Walk-through of a minibinder redesign against a histidine kinase domain

The target was the signal transduction histidine kinase internal region domain-containing protein from Cesiribacter andamanensis.

Target sequence: MYRYLLQSNDKVLIPLWRELEFIEAYMFLLKTRFEGGLFLETAIDQGLQEHVLPPLTLQLLVENAVKHNMISESMPLTIRIYTSSQDQLVVSNNLQKRKNTVPSSKMGLVNIAAKYQLLQQADIQISESSTHFQVHVPLIPHKQHERIDR

Starting binder sequence: MSEKEEFVRLLRELFSPDSDVFELFRKFYEAVEKLRERGGSDYEDASKIIKLLLEGFKKVQKQSKAKGRPLTKEELRKIARAVLEKVDELNQ

Predicted structure:
């Protein structure tokens, strides 16, 4: 997936609005698979929608939340996607950990972290409280990273 | 096979209760981006498919708000079937 985008079109980064477009479609499809227990809330600062990040970052973070947590009407999972005052994208979900997390589902976070290390920018930050799991992803100003896919 | 036929096939698989929605969505994402890169009518077709999915999502939100509750699985499936029919019409 990440390899595909880098190899096929030489793009490293895309604007946040493009990822948001796909995440709404993705949530629609995911909701058809769950019994009314999956929710998405977004709160995106309009001034950050042209900032860039690696492609498929939101999709991988949402996938991670869904794969690692129980989802049902009695145990709802809410995924919140919002921007912070520090120009970061935050993807947060309530914790309802599954007993049988497959090791391959952790590769999404590892892949995102590796992309940010290769960009030589601020790292992603992963945090977990007793009730929530959060990933903070830097949003890169387009002019600061004018080398999108050269 | 036309690129629209491939999209309809992938989309039907995405709405089925098959196990690997994440891999199927990645294939769908890749197909959409390939069409967008080609431009012209292919870009327009990709945009139409995405718009139909977004309209489906917005319909879910509107109906849930009107009912004062989340939609049931069957209510979601009805909306999904309507979206699939509209996407299928793009092949005609």
């Amino acid at each position: 997936m990440y390899r595909y985008l880098l190899q096929s079109n030489d793009k490293v980064l895309i604007p946040l609005w493009r990822e948001l477009e796909f995440i709404e479609a993705y949530m629609f499809l995911l909701k058809t698979r769950f019994e009314g227990g999956l929710f998405l809330e977004t709160a995106i600062d309009q001034g950050l929608q042209e900032h860039v990040l690696p492609p498929l970052t939101l999709q991988l973070l949402v996938e991670n939340a869904v794969k690692h947590n129980m989802i049902s009407e009695s145990m709802p999972l809410t995924i919140r996607i919002y921007t912070s005052s520090q120009d970061q994208l935050v993807v947060s979900n309530n914790l309802q950990k599954r007993k049988n997390t497959v090791p391959s589902s952790k590769m999404g976070l590892v892949n995102i972290a590796a992309k940010y290390q290769l960009l030589q920018q601020a790292d992603i930050q992963i945090s977990e409280s007793s009730t929530h799991f959060q990933v903070h992803v830097p949003l890169i100003p387009h002019k600061q990273h004018e080398r999108i896919d050269r | 096979m036309s690129e629209k036929e491939e999209f309809v096939r992938l989309l039907r698989e995405l709405f089925s209760p098959d196990s690997d929605v994440f891999e199927l969505f990645r294939k769908f994402y890749e197909a959409v981006e390939k069409l967008r890169e080609r431009g012209g009518s292919d870009y327009e077709d990709a945009s139409k498919i995405i718009k139909l999915l977004l309209e489906g999502f917005k319909k879910v939100q509107k109906q849930s708000k009107a009912k004062g509750r989340p939609l049931t699985k069957e209510e979601l499936r009805k909306i999904a079937r309507a979206v699939l029919e509209k996407v299928d019409e793009l092949n005609q």

All structures and outcomes here were computed by models, and no effect described has been tested at the bench.

1. Binding verdict, F22V and E37N in the binder: worsened, by prediction, against the parent sequence, which at this point was the starting design. Both positions are in helix 2. Binder F22 had reached target Y26, L30, E63, V66 and K67, whereas V22 kept only E63 and K67. Position 37 had no steady target contact before or after. The backbone H-bond from binder L14 to target R33 also disappeared. Valine is smaller than phenylalanine and has no ring, which probably explains the thinner contact. Neither change was kept.

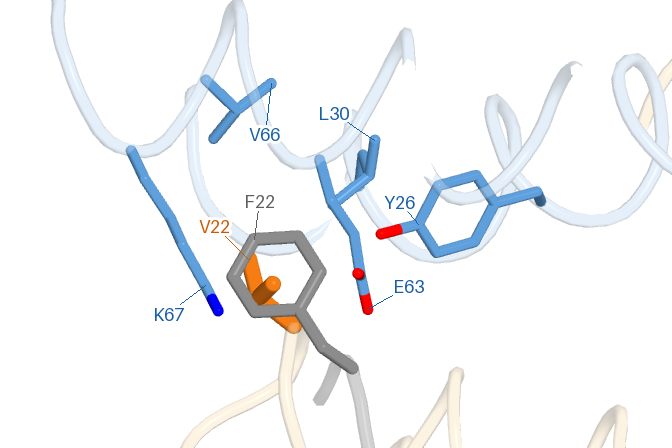
F22V in the binder, with the old side chain in gray, the new one in orange and target residues Y26, L30, E63, V66 and K67 in blue. Each close-up shows one of several predicted models, with close polar atoms joined by dashes; a bond that most other predictions lack is treated as absent in the text.

2. F25K with Y29K, both in helix 2: predicted binding deteriorated sharply versus the parent sequence. In the parent, binder F25 lay against target Y26, L29 and Q59, and binder Y29 lay against target L5, F22 and L56. Neither lysine could be placed reliably by the model, so no new contacts can be described. The likely problem is that two charged side chains replaced two aromatic ones beside a largely nonpolar stretch of target. The mutant was dropped, and the changes cannot be judged separately.

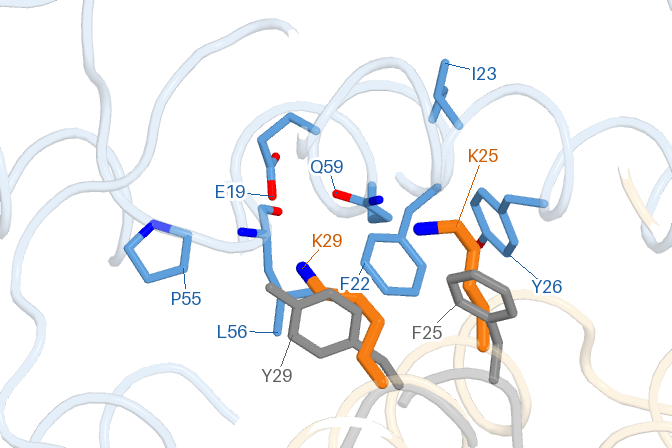
F25K and Y29K laid onto the earlier design's pose, near target residues E19, F22, I23, Y26, P55, L56 and Q59.

3. When V21G and K73A were applied, contact with the target was predicted to weaken. V21, in helix 2, had touched target L30 and R33, and K73, in helix 4, had sat beside target E35. Neither replacement was placed with confidence. Glycine has no side chain to cover L30, and alanine has no positive charge to offer the acidic E35, so both losses may have contributed. The parent sequence stayed as it was.

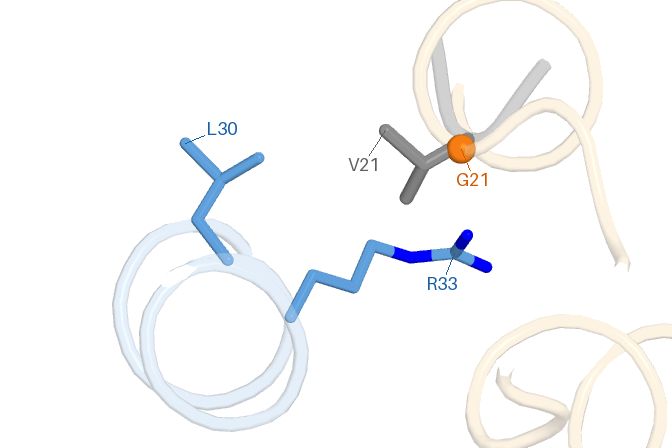
V21G in the binder, with target residues L30 and R33.

4. Introduce F15R and R36A and what you get is a large predicted decline in binding. F15, in helix 1, had lain against target F28, L29 and T32. R36, in helix 2, had formed a salt bridge with target E21 while sitting near the like charge of target R18. The model gave no dependable position for either new residue. A plausible reason is that arginine put a charge where the target offers mostly nonpolar surface, while alanine gave up the salt bridge. Neither change was carried forward.

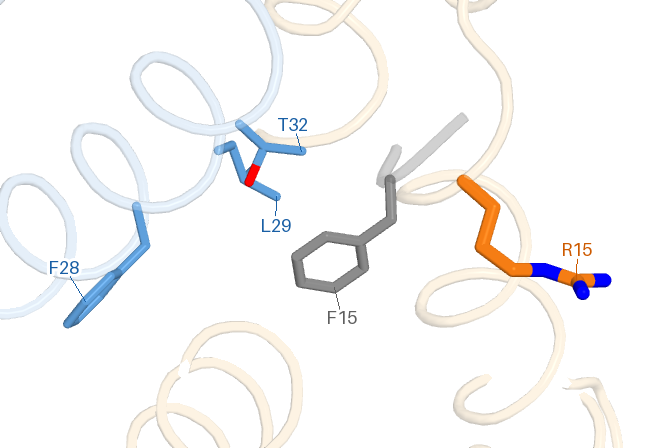
F15R in the binder, with target residues F28, L29 and T32.

5. Binding verdict, F15L and F25G in the binder: improved, by prediction, and both changes entered the parent sequence. In helix 1, L15 still touched target L29 but no longer F28 or T32. In helix 2, G25 gave up the side-chain contacts of F25 and instead made a backbone H-bond to target Q59. Elsewhere, binder F28 gained contact with target F22, and binder Y29 with target E19. Binder F22 lost target Y26, and binder V32 lost target F22. The new H-bond and neighboring contacts may have repaid the lost rings, but the contacts don't show which change mattered more.

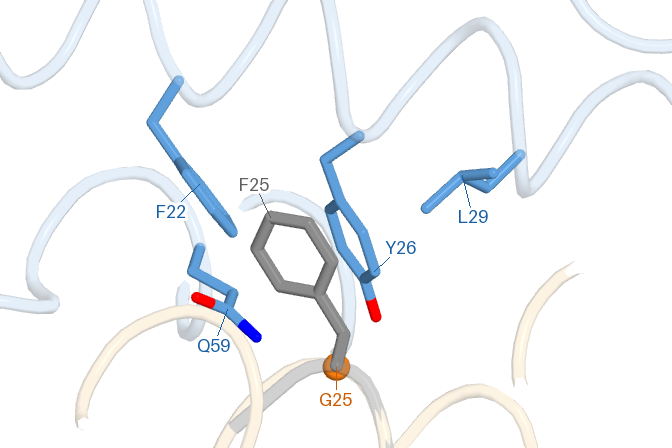
F25G in the binder, with target residues F22, Y26, L29 and Q59.

6. F22Y with F57R: predicted binding deteriorated sharply versus the parent sequence. Binder F22, in helix 2, had been touching target E63, V66 and K67. Binder F57, in helix 3, had been touching target E24, F28 and K31. Both replacements lacked a trustworthy position in the model. Arginine probably suited position 57 poorly because it brought a positive charge close to the positively charged K31. The part played by the tyrosine remained unclear, and neither change was kept.

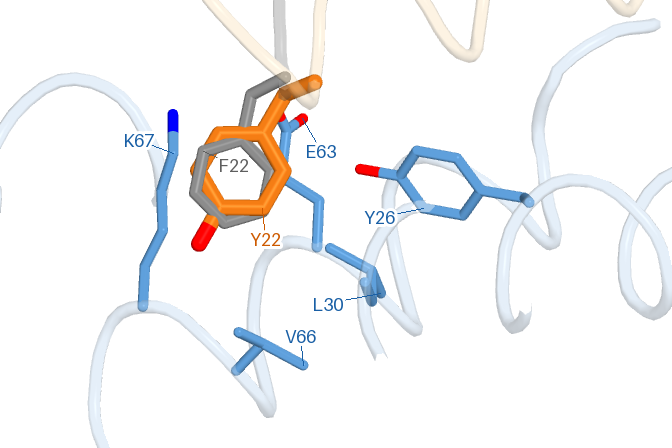
F22Y in the binder, with target residues Y26, L30, E63, V66 and K67.

7. When R26Q and E30P were applied, both in helix 2, contact with the target was predicted to weaken. Q26 replaced the salt bridge between binder R26 and target E63 with an uncharged H-bond to the same residue. Position 30, which had only grazed target L56, lost even that. Nearby, binder Y29 lost its contact with target E19 and its H-bond to the backbone of L56, and binder E33 lost a salt bridge with target R18. Proline tends to disrupt a helix, which may account for these knock-on losses. The parent sequence stood.

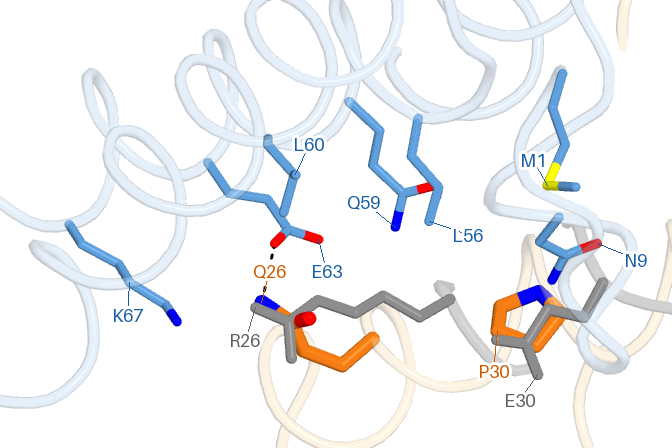
R26Q and E30P in the binder, with target residues M1, N9, L56, Q59, L60, E63 and K67.

8. Introduce L14Y and E30I and what you get is no real shift in predicted binding. Y14, in helix 1, kept its backbone H-bond to target R33 and its contact with L29. It also gained contact with T32 and R33, plus side-chain H-bonds to T32 and to the backbone of L29 and L30. I30, in helix 2, touched target L5, while binder L54 lost target E21. On paper this looked like a richer interface, yet the predicted outcome did not follow, and the contacts don't explain why. The changes were not carried forward.

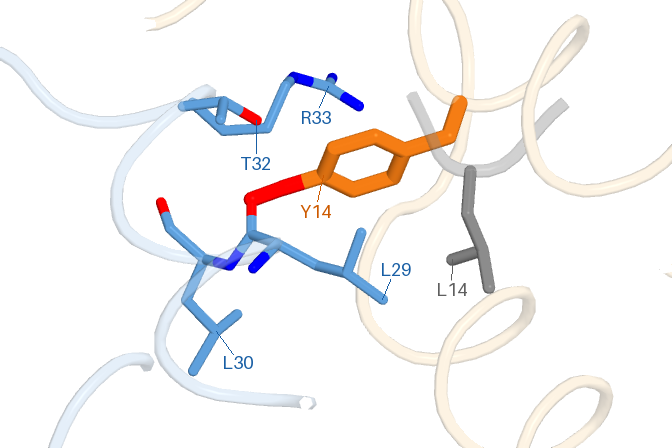
L14Y in the binder, with target residues L29, L30, T32 and R33.

9. Binding verdict, S16Y and Y29I in the binder: worsened, by prediction, against the parent sequence. S16, in the loop after helix 1, had made a backbone H-bond to target R33, while Y16 merely grazed that residue. In helix 2, Y29 had touched target E19, F22, P55 and L56 and had H-bonded to E19 and to the backbone of L56. I29 kept only F22 and L56. Isoleucine is nonpolar and cannot form the tyrosine's H-bonds, a likely part of the decline. Both changes were set aside.

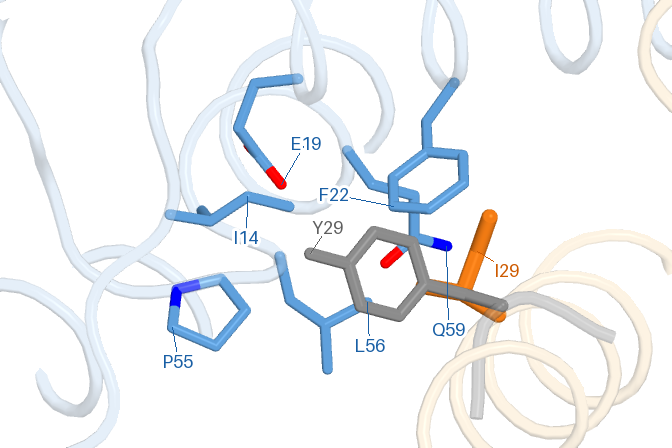
Y29I in the binder, with target residues I14, E19, F22, P55, L56 and Q59.

10. F22D with R36F, both in helix 2: predicted binding deteriorated sharply versus the parent sequence. Binder F22 had covered target E63, V66 and K67, and binder R36 had held a salt bridge with target E21. Neither new side chain was confidently placed. Aspartate may have been unsuitable because it is small and carries the same negative charge as nearby E63, while phenylalanine could not replace the salt bridge. The parent sequence was unchanged.

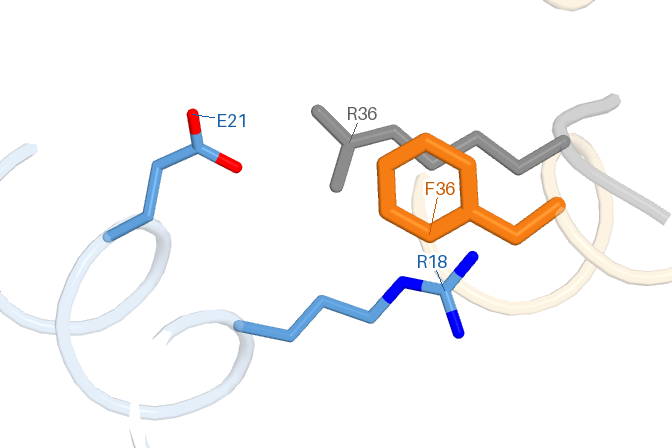
R36F laid onto the earlier design's pose, near target residues R18 and E21.

11. When V32I and F57Y were applied, contact with the target was predicted to strengthen, and both changes joined the parent sequence. In helix 2, I32 reached target F22, where V32 had made no steady contact. In helix 3, Y57 kept E24, F28 and K31, added M27 and L40, and formed a side-chain H-bond to the backbone of L40. Binder R36 exchanged its salt bridge with target E21 for contact with R18. Tyrosine keeps the aromatic ring and adds a polar hydroxyl, which may have helped here, though isoleucine could share the credit.

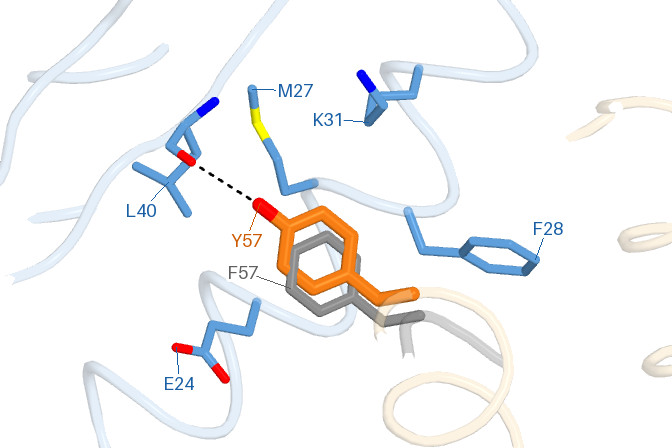
F57Y in the binder, with target residues E24, M27, F28, K31 and L40.

12. Introduce F28Y and L71F and what you get is a large predicted decline in binding. Binder F28, in helix 2, had touched target F22 and L29, but Y28 touched only F22. Position 71, in the loop before helix 4, made only marginal contact with the target in either form. Binder L15 also lost target L29, and binder I50 lost target A25. The added hydroxyl may be a poor match for this nonpolar patch, but L71F was present too. Neither change was kept.

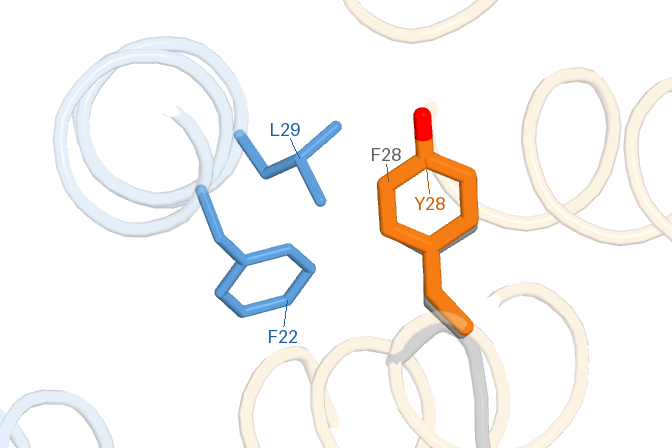
F28Y in the binder, with target residues F22 and L29.

13. Binding verdict, L54V and Q61N in the binder: improved, by prediction, and both changes were carried forward. Both sit in helix 3. V54 touched the same target residues as L54 had: E21, E24 and A25. Position 61 moved from a slight contact with target L40 to an equally slight one with K31. Elsewhere, binder K51 gained a salt bridge with target E21, I50 gained F22, and P70 exchanged F39 for E73, while L11 lost L29. The new pairing of opposite charges may have helped, but it cannot be assigned to either change.

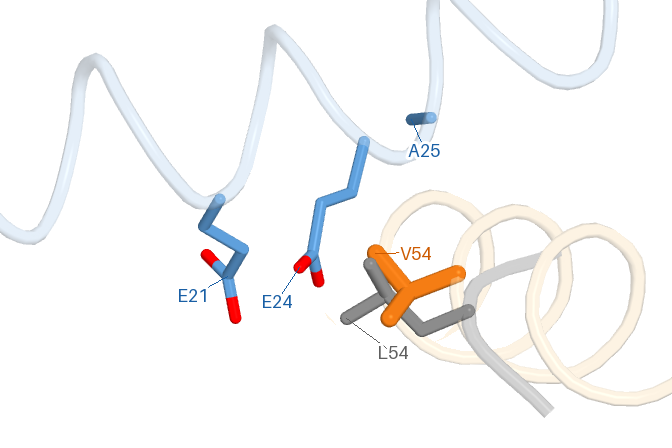
L54V in the binder, with target residues E21, E24 and A25.

14. E37M with V54L: predicted binding deteriorated versus the parent sequence. The second change restored the leucine in helix 3, and it touched the same target E21, E24 and A25 as valine did. Position 37, in helix 2, again had no steady target contact. The only listed loss was between binder P70 and target E73. The slightly larger leucine may fit less well here, though the contacts hardly show it and E37M was also present. The parent sequence kept V54.

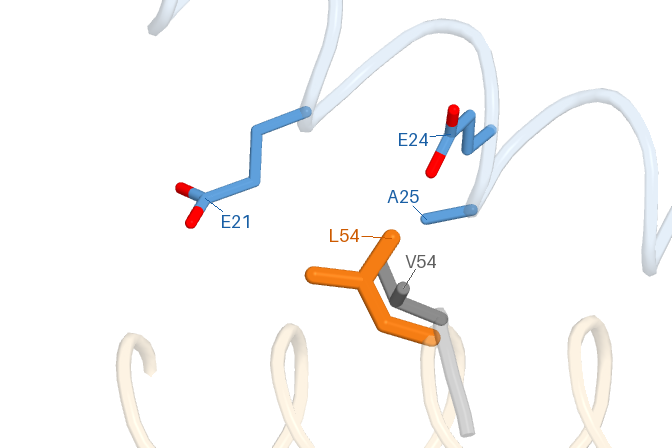
V54L in the binder, with target residues E21, E24 and A25.

15. When E37R and E74A were applied, contact with the target was predicted to persist essentially unchanged. Position 37 is in helix 2 and position 74 in helix 4, and neither had a steady target contact before or after. That probably explains why even a reversal of charge at position 37 made so little difference. The changes were not adopted.

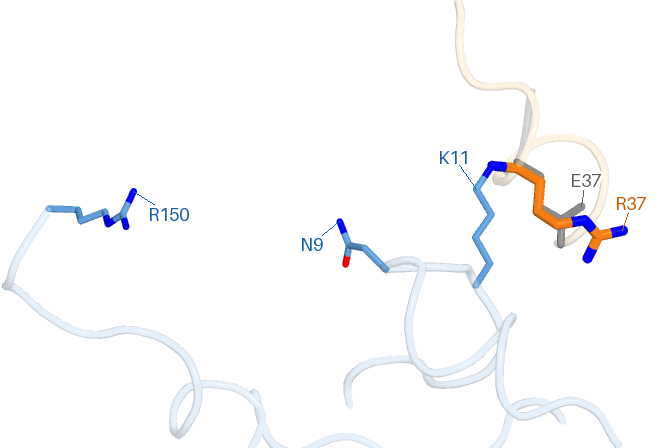
E37R in the binder, with target residues N9, K11 and R150.

16. Introduce F22Y and F28Y, both in helix 2, and what you get is a predicted decline in binding. Y22 kept target V66 and K67 but lost E63. Y28 kept L29, touched Y26, and formed a side-chain H-bond to the backbone of target F22. Even so, binder L14 lost its backbone H-bond to target R33, and binder Y29 lost E19. The two added hydroxyls may cost more in this largely nonpolar setting than one new H-bond returns. Both phenylalanines stayed in the parent sequence.

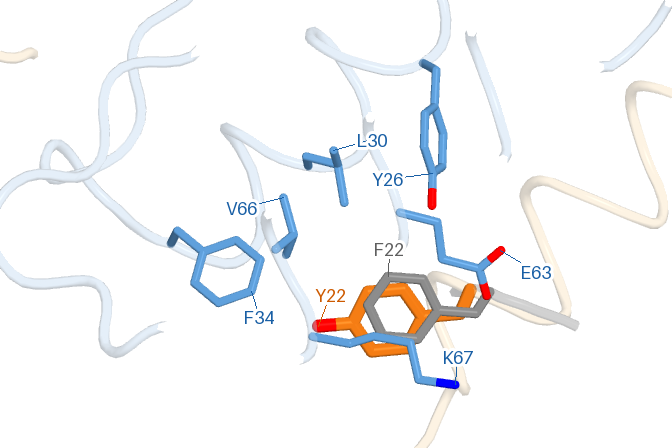
F22Y in the binder, with target residues Y26, L30, F34, E63, V66 and K67.

17. Binding verdict, L11H and I32Y in the binder: worsened, by prediction, against the parent sequence. H11, in helix 1, lost a marginal contact with target L29, and Y32, in helix 2, lost target F22. The salt bridge between binder K51 and target E21 also vanished, as did binder L15's contact with L29. New contacts appeared, including binder V21 with target L29 and A80 with F28, but they did not make up the difference. The bulkier, more polar tyrosine may simply suit position 32 less well than isoleucine. Neither change was kept.

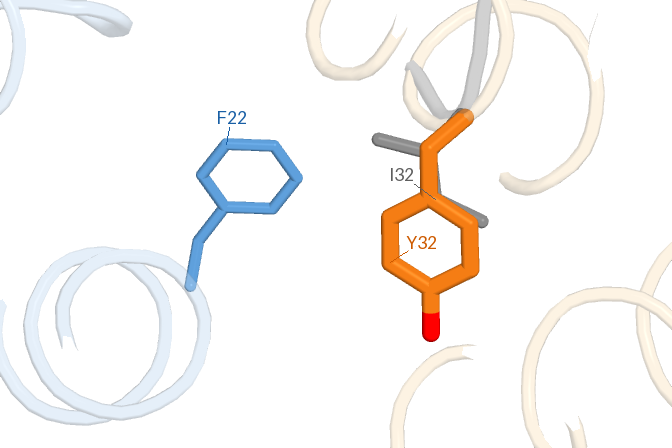
I32Y in the binder, with target residue F22.

18. R26K with I32E, both in helix 2: predicted binding held about steady versus the parent sequence. K26 touched target L56 but no longer showed the salt bridge that R26 had made with E63. E32 still touched target F22. Elsewhere, binder Y43 gained an H-bond to target R18, and V60 gained contact with K31. These gains may have balanced the lost salt bridge, though the contacts cannot settle it. The parent sequence was left as it stood.

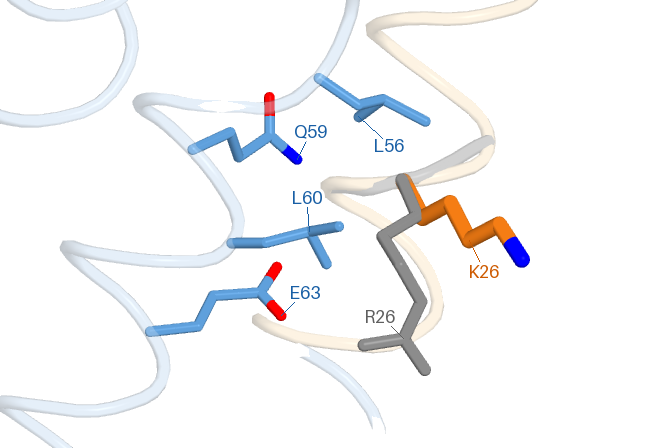
R26K in the binder, with target residues L56, Q59, L60 and E63.

The best design overall was therefore the parent sequence left by the thirteenth mutant, carrying F15L, F25G, V32I, L54V, F57Y and Q61N. Its predicted binding was far better than that of the starting design.

Final binder sequence: MSEKEEFVRLLRELLSPDSDVFELGRKFYEAIEKLRERGGSDYEDASKIIKLLVEGYKKVNKQSKAKGRPLTKEELRKIARAVLEKVDELNQ

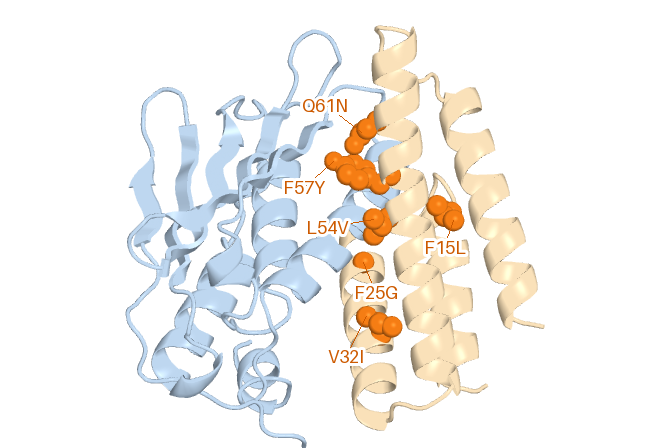
The whole final complex, with the target in pale blue, the binder in pale orange and the side chains that differ from the start as orange spheres.

What this target wants from a binder

The predictions favor a mostly nonpolar binder face with a few well-placed charges. In helix 2, F22 and F28 appear to need plain phenylalanine: every mutant that altered either one fared worse, including those with tyrosine, although another change was always present. Y29 seems to earn its place through both its ring and its H-bonds, since lysine and isoleucine each appeared in declining mutants. Position 25 accepted glycine, with a backbone H-bond to target Q59, while lysine there accompanied a large decline.

Position 15 in helix 1 favors a nonpolar side chain, with leucine in an improved mutant and arginine in a much weaker one. Position 57 in helix 3 favors an aromatic one. Tyrosine did well there, although its contact with target L40 was absent from the final model, and arginine did badly. Valine looks better than leucine at position 54, a preference seen in both directions but never in isolation. At position 32, isoleucine came with a gain, glutamate with no change and tyrosine with a decline.

Positive side chains look useful where they face the target's acids: R26 near E63, K51 near E21 and K73 near E35. R26 may have some latitude, since lysine was tolerated there alongside I32E. R36, near both E21 and R18, is best kept for now, because both mutants that replaced it declined sharply, each with a second disruptive change.

The main things to avoid are charges in the nonpolar patches, proline within helix 2, and trust in contact lists alone, since L14Y added several contacts without a predicted gain. Positions such as 37 and 74, which do not touch the target, offer little to gain but may be free to vary for other reasons.